Antibody replacements against a Staphylococcus aureus DegV protein

The target is the DegV domain-containing 15.5 kDa protein of Staphylococcus aureus: MAKQIIVTDSTSDLSHEYLKQHNIHVIPLSLTIDGKSYTDQADISSSEYIDHIENDADVKTSQPPIGRFIETYEQLAQDDVEIISIHLSSGLSGTYNTAVQASHMVDGNITVIDSKSISFGLGYQIKQIVELVLLQSKKI

The starting antibody Fv, numbered sequentially along each chain, is: VH: QVQLVQSGAEVKKPGASVKVSCKASGYTFTYVAIHWVRQAPGQGLEWMGRIYFMTSKTKYAPRLQDRVTMTRDTSTSTVYMELSSLRSEDTAVYYCARSDAENRMYWGQGTTVTVSS VL: DVVMTQSPLSLPVTLGQPASISCKSSQSLQRGDGNKYLNWFQQRPGQSPRRLIYEVSIRDSGVPDRFSGSGSGTDFTLKISRVEAEDVGVYYCMQNLFRPRTFGQGTRLEIK

Folding the sequences together gives this model.
Amino acid sequence: MAKQIIVTDSTSDLSHEYLKQHNIHVIPLSLTIDGKSYTDQADISSSEYIDHIENDADVKTSQPPIGRFIETYEQLAQDDVEIISIHLSSGLSGTYNTAVQASHMVDGNITVIDSKSISFGLGYQIKQIVELVLLQSKKI
Amino acid sequence: QVQLVQSGAEVKKPGASVKVSCKASGYTFTYVAIHWVRQAPGQGLEWMGRIYFMTSKTKYAPRLQDRVTMTRDTSTSTVYMELSSLRSEDTAVYYCARSDAENRMYWGQGTTVTVSS
Amino acid sequence: DVVMTQSPLSLPVTLGQPASISCKSSQSLQRGDGNKYLNWFQQRPGQSPRRLIYEVSIRDSGVPDRFSGSGSGTDFTLKISRVEAEDVGVYYCMQNLFRPRTFGQGTRLEIK
Repeated sequence: MAKQIIVTDSTSDLSHEYLKQHNIHVIPLSLTIDGKSYTDQADISSSEYIDHIENDADVKTSQPPIGRFIETYEQLAQDDVEIISIHLSSGLSGTYNTAVQASHMVDGNITVIDSKSISFGLGYQIKQIVELVLLQSKKI
Repeated sequence: QVQLVQSGAEVKKPGASVKVSCKASGYTFTYVAIHWVRQAPGQGLEWMGRIYFMTSKTKYAPRLQDRVTMTRDTSTSTVYMELSSLRSEDTAVYYCARSDAENRMYWGQGTTVTVSS
Repeated sequence: DVVMTQSPLSLPVTLGQPASISCKSSQSLQRGDGNKYLNWFQQRPGQSPRRLIYEVSIRDSGVPDRFSGSGSGTDFTLKISRVEAEDVGVYYCMQNLFRPRTFGQGTRLEIK
């Protein structure tokens, strides 16, 4: 049975503990604050982010750059590994489409899923996938 | 409009090196993977390796890993494949092939490399 | 490396008739997302290869609909419903699930 690794974005509303427990890889969305680009939760903390909003900074979010997906997929792609990459709704963000584009460039077993959800809805779908993976593991 | 232009044919002696170029003609590379594939006379296709243009990260076929180097020049949208310690069995047509984020694939015209004493 | 085995290696066909090329992989290419890892290439005499089919059955841009791909697991097929003179050349399958990607040995299609 192929090992399955879940990749998602930073909009899933899953706790850090849950993400670590199940080895779920997160590709954070990009933030632009007054024209300067940051990687959400990697380059800037929640308190710094709130500080910028309170100081009336121009804050925008955008999908992760395609290079971030390519790097992540290359790091994880190995024989007997299935990458399950599930993201917030394509109707809300270009993130899903960017993941699809990256999957076209990287050889390996990569499945990209449009959750058609965000936040709690996305997190719920990820939890369902984790349960299916655990069930398949026990059958072995 | 998506053309890859490779450098011209080369004749080399055993033990020498060859460096073949592959250039975007009339546009610039963005997020592309450039694969190198060779074909000995009357033989099939052999994958040699690939380079991601924007990151320069490479992966080589294990049989060739000791002798092949792939590099790129972002200012000219060109990639290079260098094969060292040439042998007669390295005589082949060398192709570059571009894979992009839109799942499109385009091939260069091929570069004939002849290794003879 | 995953070995891709094609048959036949030589395929003489009467113009206007169908042609079928088999490709078998030494390991299953089927995963939970179905079959996505088998590709077909055409190389006309004196030309560079051209991708015809990707993800088992999806025709690349500009490929006539007389070409179709099918298969699953280890067994894959390229079909040409009506062979035309321009179809002369060598056909290769290729897998990109296992690293490194590997090609079949080729099937030469000729008009008899």

All structures and binding outcomes here are computed predictions, and none has been measured in an experiment.

After L:R99N, the predicted affinity for the target is far lower than that of the starting design, our first reference. (L: and H: mark the antibody's light and heavy chains; target residues have no prefix.) In CDR-L3, L:R99 forms a salt bridge with E74 and hydrogen bonds to the backbone of D107, while its own backbone bonds to D79. Asparagine is shorter and neutral, so it probably cannot replace that bridge, and the design has no reliable pose.

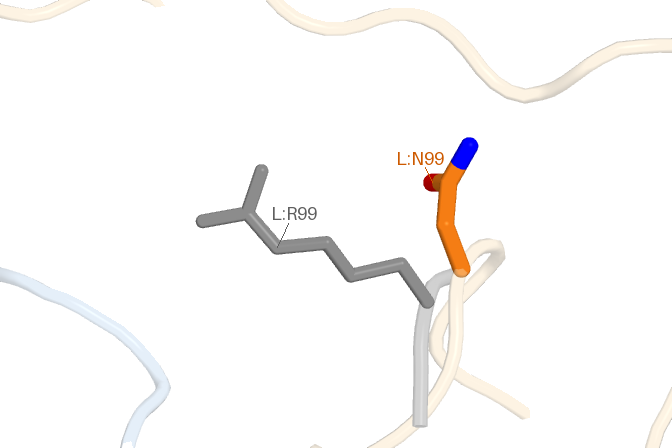
L:R99N with the old binder laid onto the new pose, old side chain gray and new orange; target residues, blue in close-ups, are too distant to be drawn. Only one of the repeated predictions is pictured each time, with dashes for its possible hydrogen bonds; the text follows the consensus of the predictions, so the two can differ.

As a result of L:R31Y, much of the modelled affinity is lost. The CDR-L1 arginine rests against N109, whereas the tyrosine's contacts are uncertain. A rigid ring may fit this spot less easily than a flexible chain, and the arginine stays.

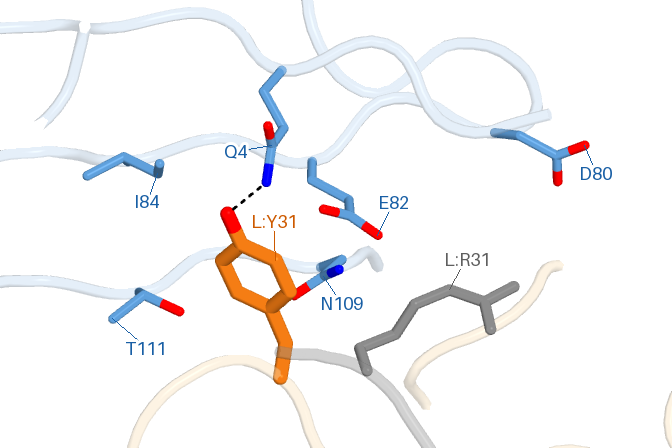
L:R31Y with target residues including D80, E82, N109 and T111.

Introduced into the reference, H:Y52F produces a loss in predicted binding. This CDR-H2 tyrosine lies against I70, E74 and M105, and hydrogen bonds to E74 and the M105 backbone. Phenylalanine keeps the ring but lacks the hydroxyl. With no dependable pose to inspect, losing those bonds is the likeliest explanation.

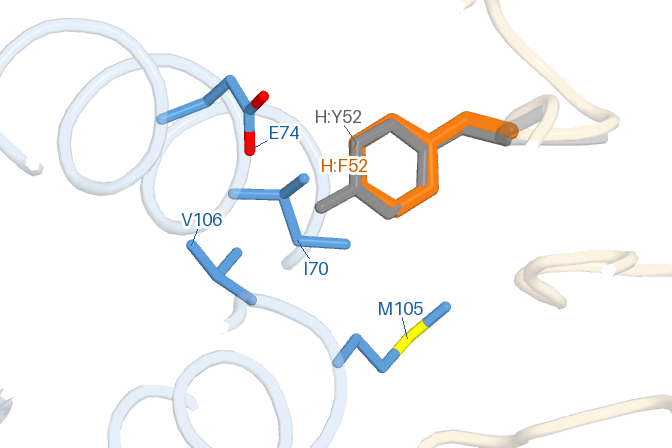
H:Y52F with target residues I70, E74, M105 and V106.

After L:D33T, the computed affinity is much lower. The aspartate, in CDR-L1, touches T111 and hydrogen bonds to it. Threonine can also form hydrogen bonds, but it is neutral and branches near the backbone. Either difference could matter, and the new complex is too uncertain to tell which.

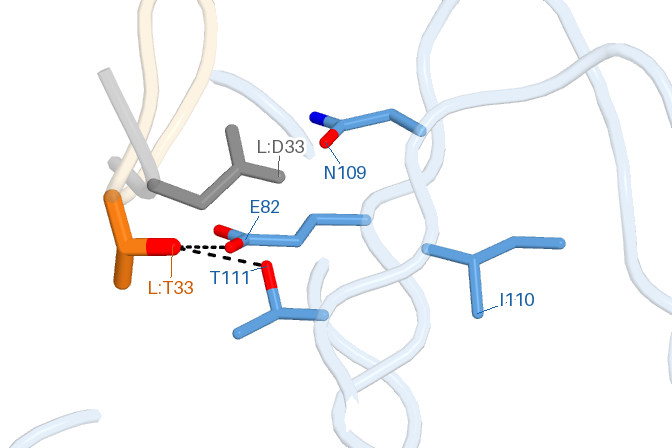
L:D33T with target residues E82, N109, I110 and T111.

As a result of H:N103S, a great deal of predicted affinity is lost. H:N103 in CDR-H3 leans on H104. The smaller serine may fall short of that histidine, although the antibody cannot be placed firmly enough to check.

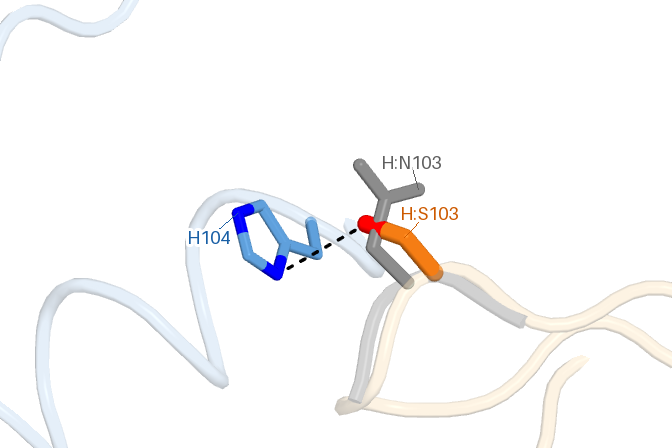
H:N103S with target residue H104.

Introduced into the reference, H:V32L produces a large loss in modelled binding. The CDR-H1 valine only grazes M105, and the leucine design has no trustworthy pose. So faint a contact does not explain so large an effect.

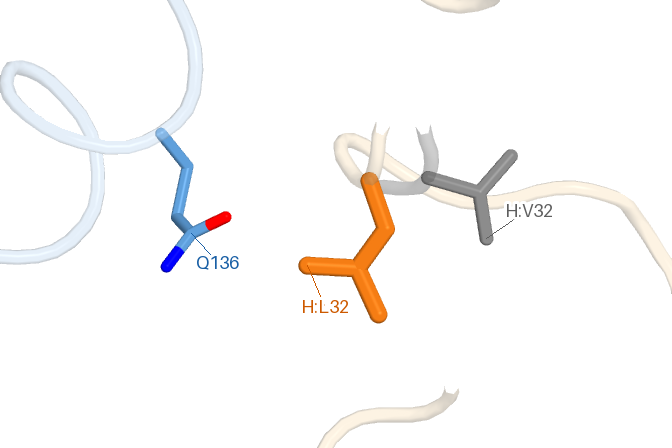
H:V32L with target residue Q136, the old binder laid onto the new pose.

After L:R99F, the expected affinity is far lower. Phenylalanine offers bulk but no charge for E74 and no side-chain donor for the D107 backbone, and its placement is unresolved. Together with the asparagine result, this suggests that neither polarity nor size alone is enough. The starting design remains the reference.

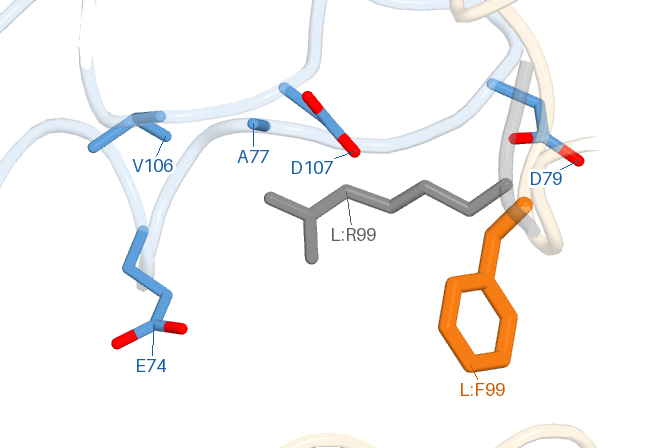
L:R99F with target residues E74, A77, D79, V106 and D107.

As a result of H:T55I, predicted affinity is gained. The CDR-H2 threonine has no consistent contact with the target, while isoleucine settles against I70. Nearby, H:Y31 picks up a contact with G67. Trading a hydroxyl for more hydrocarbon plausibly helps cover a nonpolar patch on this target helix. The design becomes the reference.

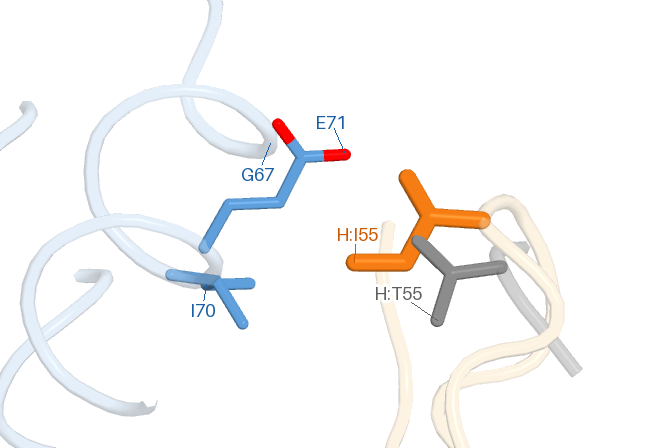
H:T55I with target residues G67, I70 and E71.

Introduced into this new reference, H:Y52L produces a large loss in computed binding. Leucine still touches E74, but gives up I70, M105 and both of tyrosine's hydrogen bonds. H:I55 shifts from I70 to E71, and the hydrogen bonds from H:A101 to H104 and H:E102 to Q101 disappear. A new salt bridge from H:R50 to D107 and a bond from H:K59 to the A77 backbone do not compensate. Read alongside phenylalanine, this suggests that both ring and hydroxyl count, and tyrosine stays.

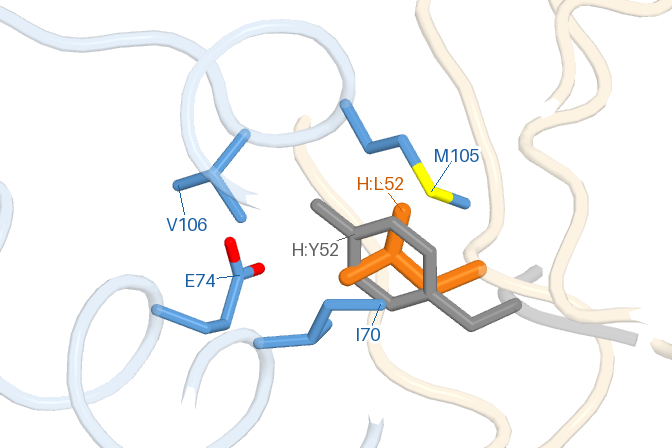
H:Y52L with target residues I70, E74, M105 and V106.

After H:A101H, the predicted affinity is much lower. The CDR-H3 alanine sits against Q101, with its backbone hydrogen bonded to H104. Histidine yields no convincing pose, perhaps because its larger, polar ring crowds a place where the loop runs close to the target.

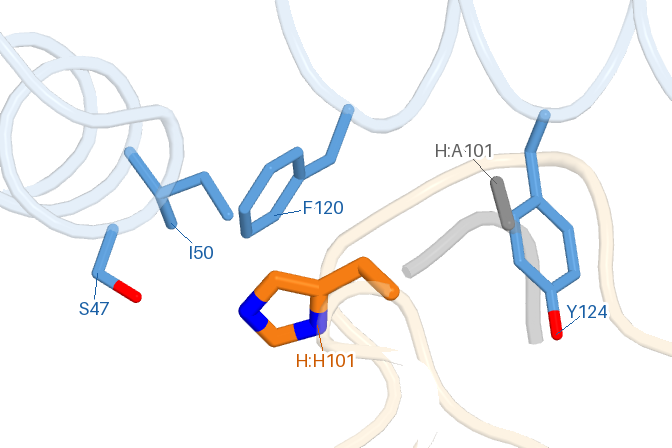
H:A101H with target residues S47, I50, F120 and Y124, the old binder laid onto the new pose.

As a result of L:R99Y, much of the expected affinity is lost. Tyrosine can donate a hydrogen bond but cannot reproduce arginine's salt bridge with E74, and where it sits is unclear. Asparagine, phenylalanine and tyrosine all lack a positive charge, which is the simplest shared explanation.

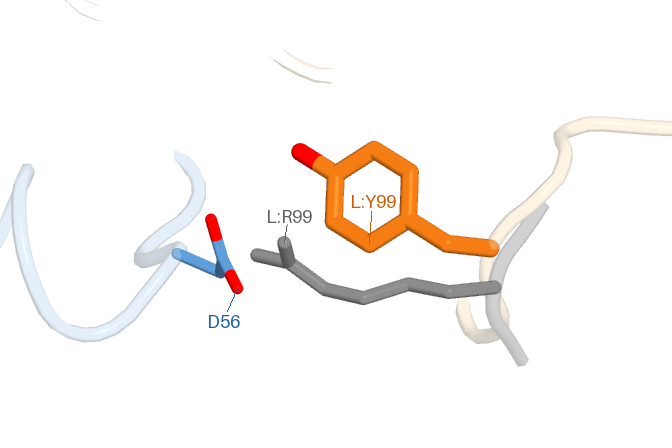
L:R99Y with target residue D56, the old binder laid onto the new pose.

Introduced into the reference, H:V32Y produces a loss in modelled binding. Like valine, tyrosine only brushes M105, and the differences lie elsewhere. L:K36 gains a hydrogen bond to the I110 backbone, but H:I55 leaves I70 and H:A101 loses both Q101 and H104. Enlarging this residue may disturb neighbouring loops, which would also fit the leucine result. The reference keeps its valine.

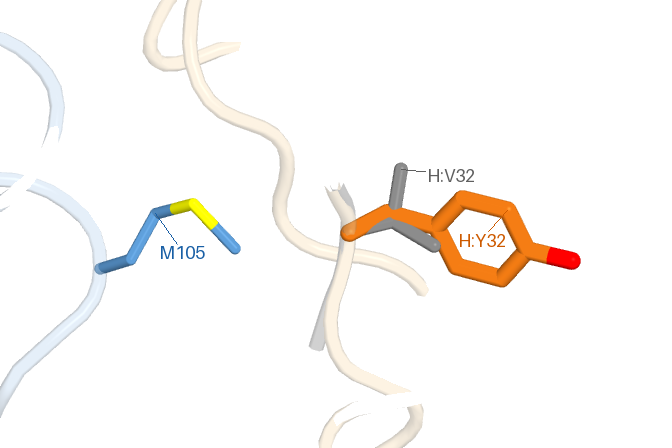
H:V32Y with target residue M105.

After L:N96R, the predicted affinity is slightly higher. This CDR-L3 position keeps its contact with D107 and its backbone-to-backbone hydrogen bond with G108. Arginine adds a salt bridge with D107 and bonds to the backbones of S103, H104 and V106, near the end of a helix, where a positive charge is often welcome. L:K36 also bonds to the I110 backbone. The gain may be small because H:I55 leaves I70 and the bonds from H:A101 to H104 and H:E102 to Q101 vanish. This design becomes the reference.

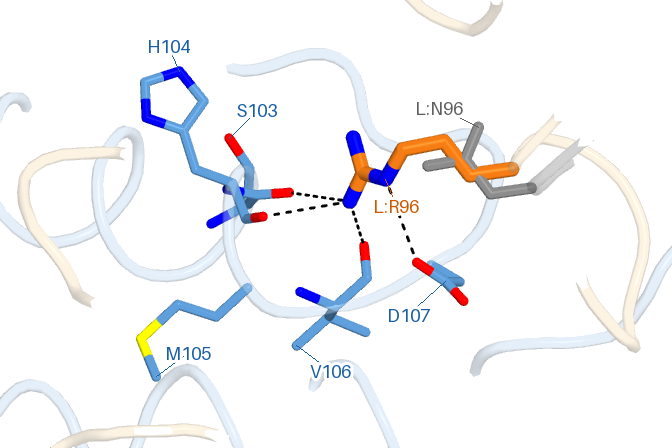
L:N96R with target residues S103, H104, M105, V106 and D107.

As a result of H:A101P, computed affinity is gained. Alanine now touches only Q101, whereas proline fits against I66, Q101 and M105 and restores the backbone bond to H104. H:I55 returns to I70 and H:E102 bonds to Q101 again, although L:R96 lets go of S103. Proline's compact, nonpolar ring may fill a space that histidine would overfill, while also stiffening the loop. The replacement is kept.

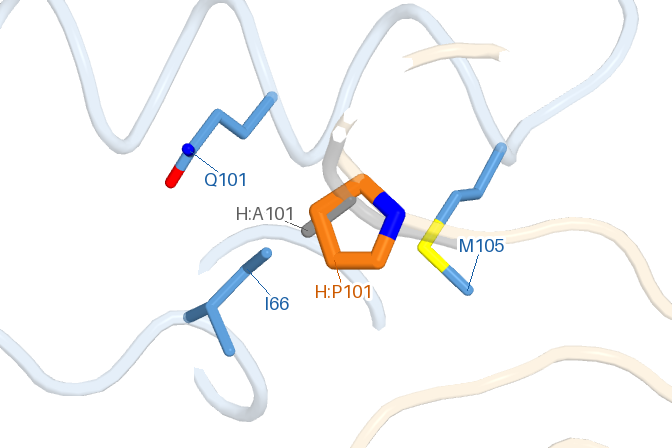
H:A101P with target residues I66, Q101 and M105.

The best design combines H:T55I, L:N96R and H:A101P. It is predicted to bind far better than the start, with moderate confidence in its interface. Its sequence is: VH: QVQLVQSGAEVKKPGASVKVSCKASGYTFTYVAIHWVRQAPGQGLEWMGRIYFMISKTKYAPRLQDRVTMTRDTSTSTVYMELSSLRSEDTAVYYCARSDPENRMYWGQGTTVTVSS VL: DVVMTQSPLSLPVTLGQPASISCKSSQSLQRGDGNKYLNWFQQRPGQSPRRLIYEVSIRDSGVPDRFSGSGSGTDFTLKISRVEAEDVGVYYCMQRLFRPRTFGQGTRLEIK

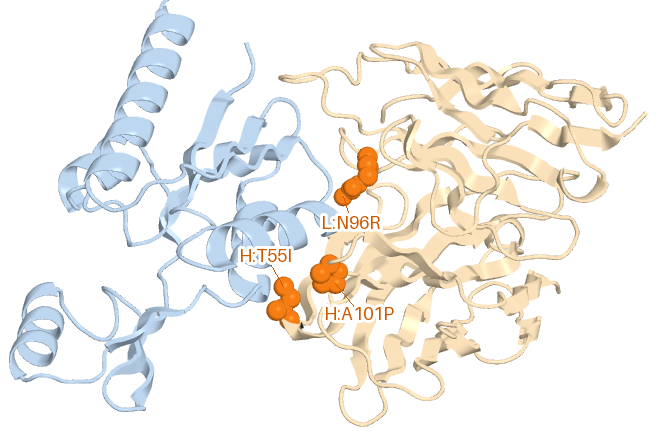
The final complex, target pale blue and antibody pale orange, with the side chains changed by H:T55I, L:N96R and H:A101P as orange spheres.

The predictions favor positive charge facing the target's acidic residues: arginine at L:99 for E74 and, more modestly, at L:96 for D107 and the nearby backbone. On the nonpolar surface formed by I66, I70 and M105, they favor isoleucine at H:55, compact proline at H:101, and tyrosine at H:52 with both its ring and its hydroxyl. They also favor retaining L:R31 against N109, H:N103 against H104, and L:D33, although its T111 contact is absent from the final model. They disfavor neutral side chains at L:99, histidine at H:101, and enlarging H:V32, even though that valine hardly meets the target.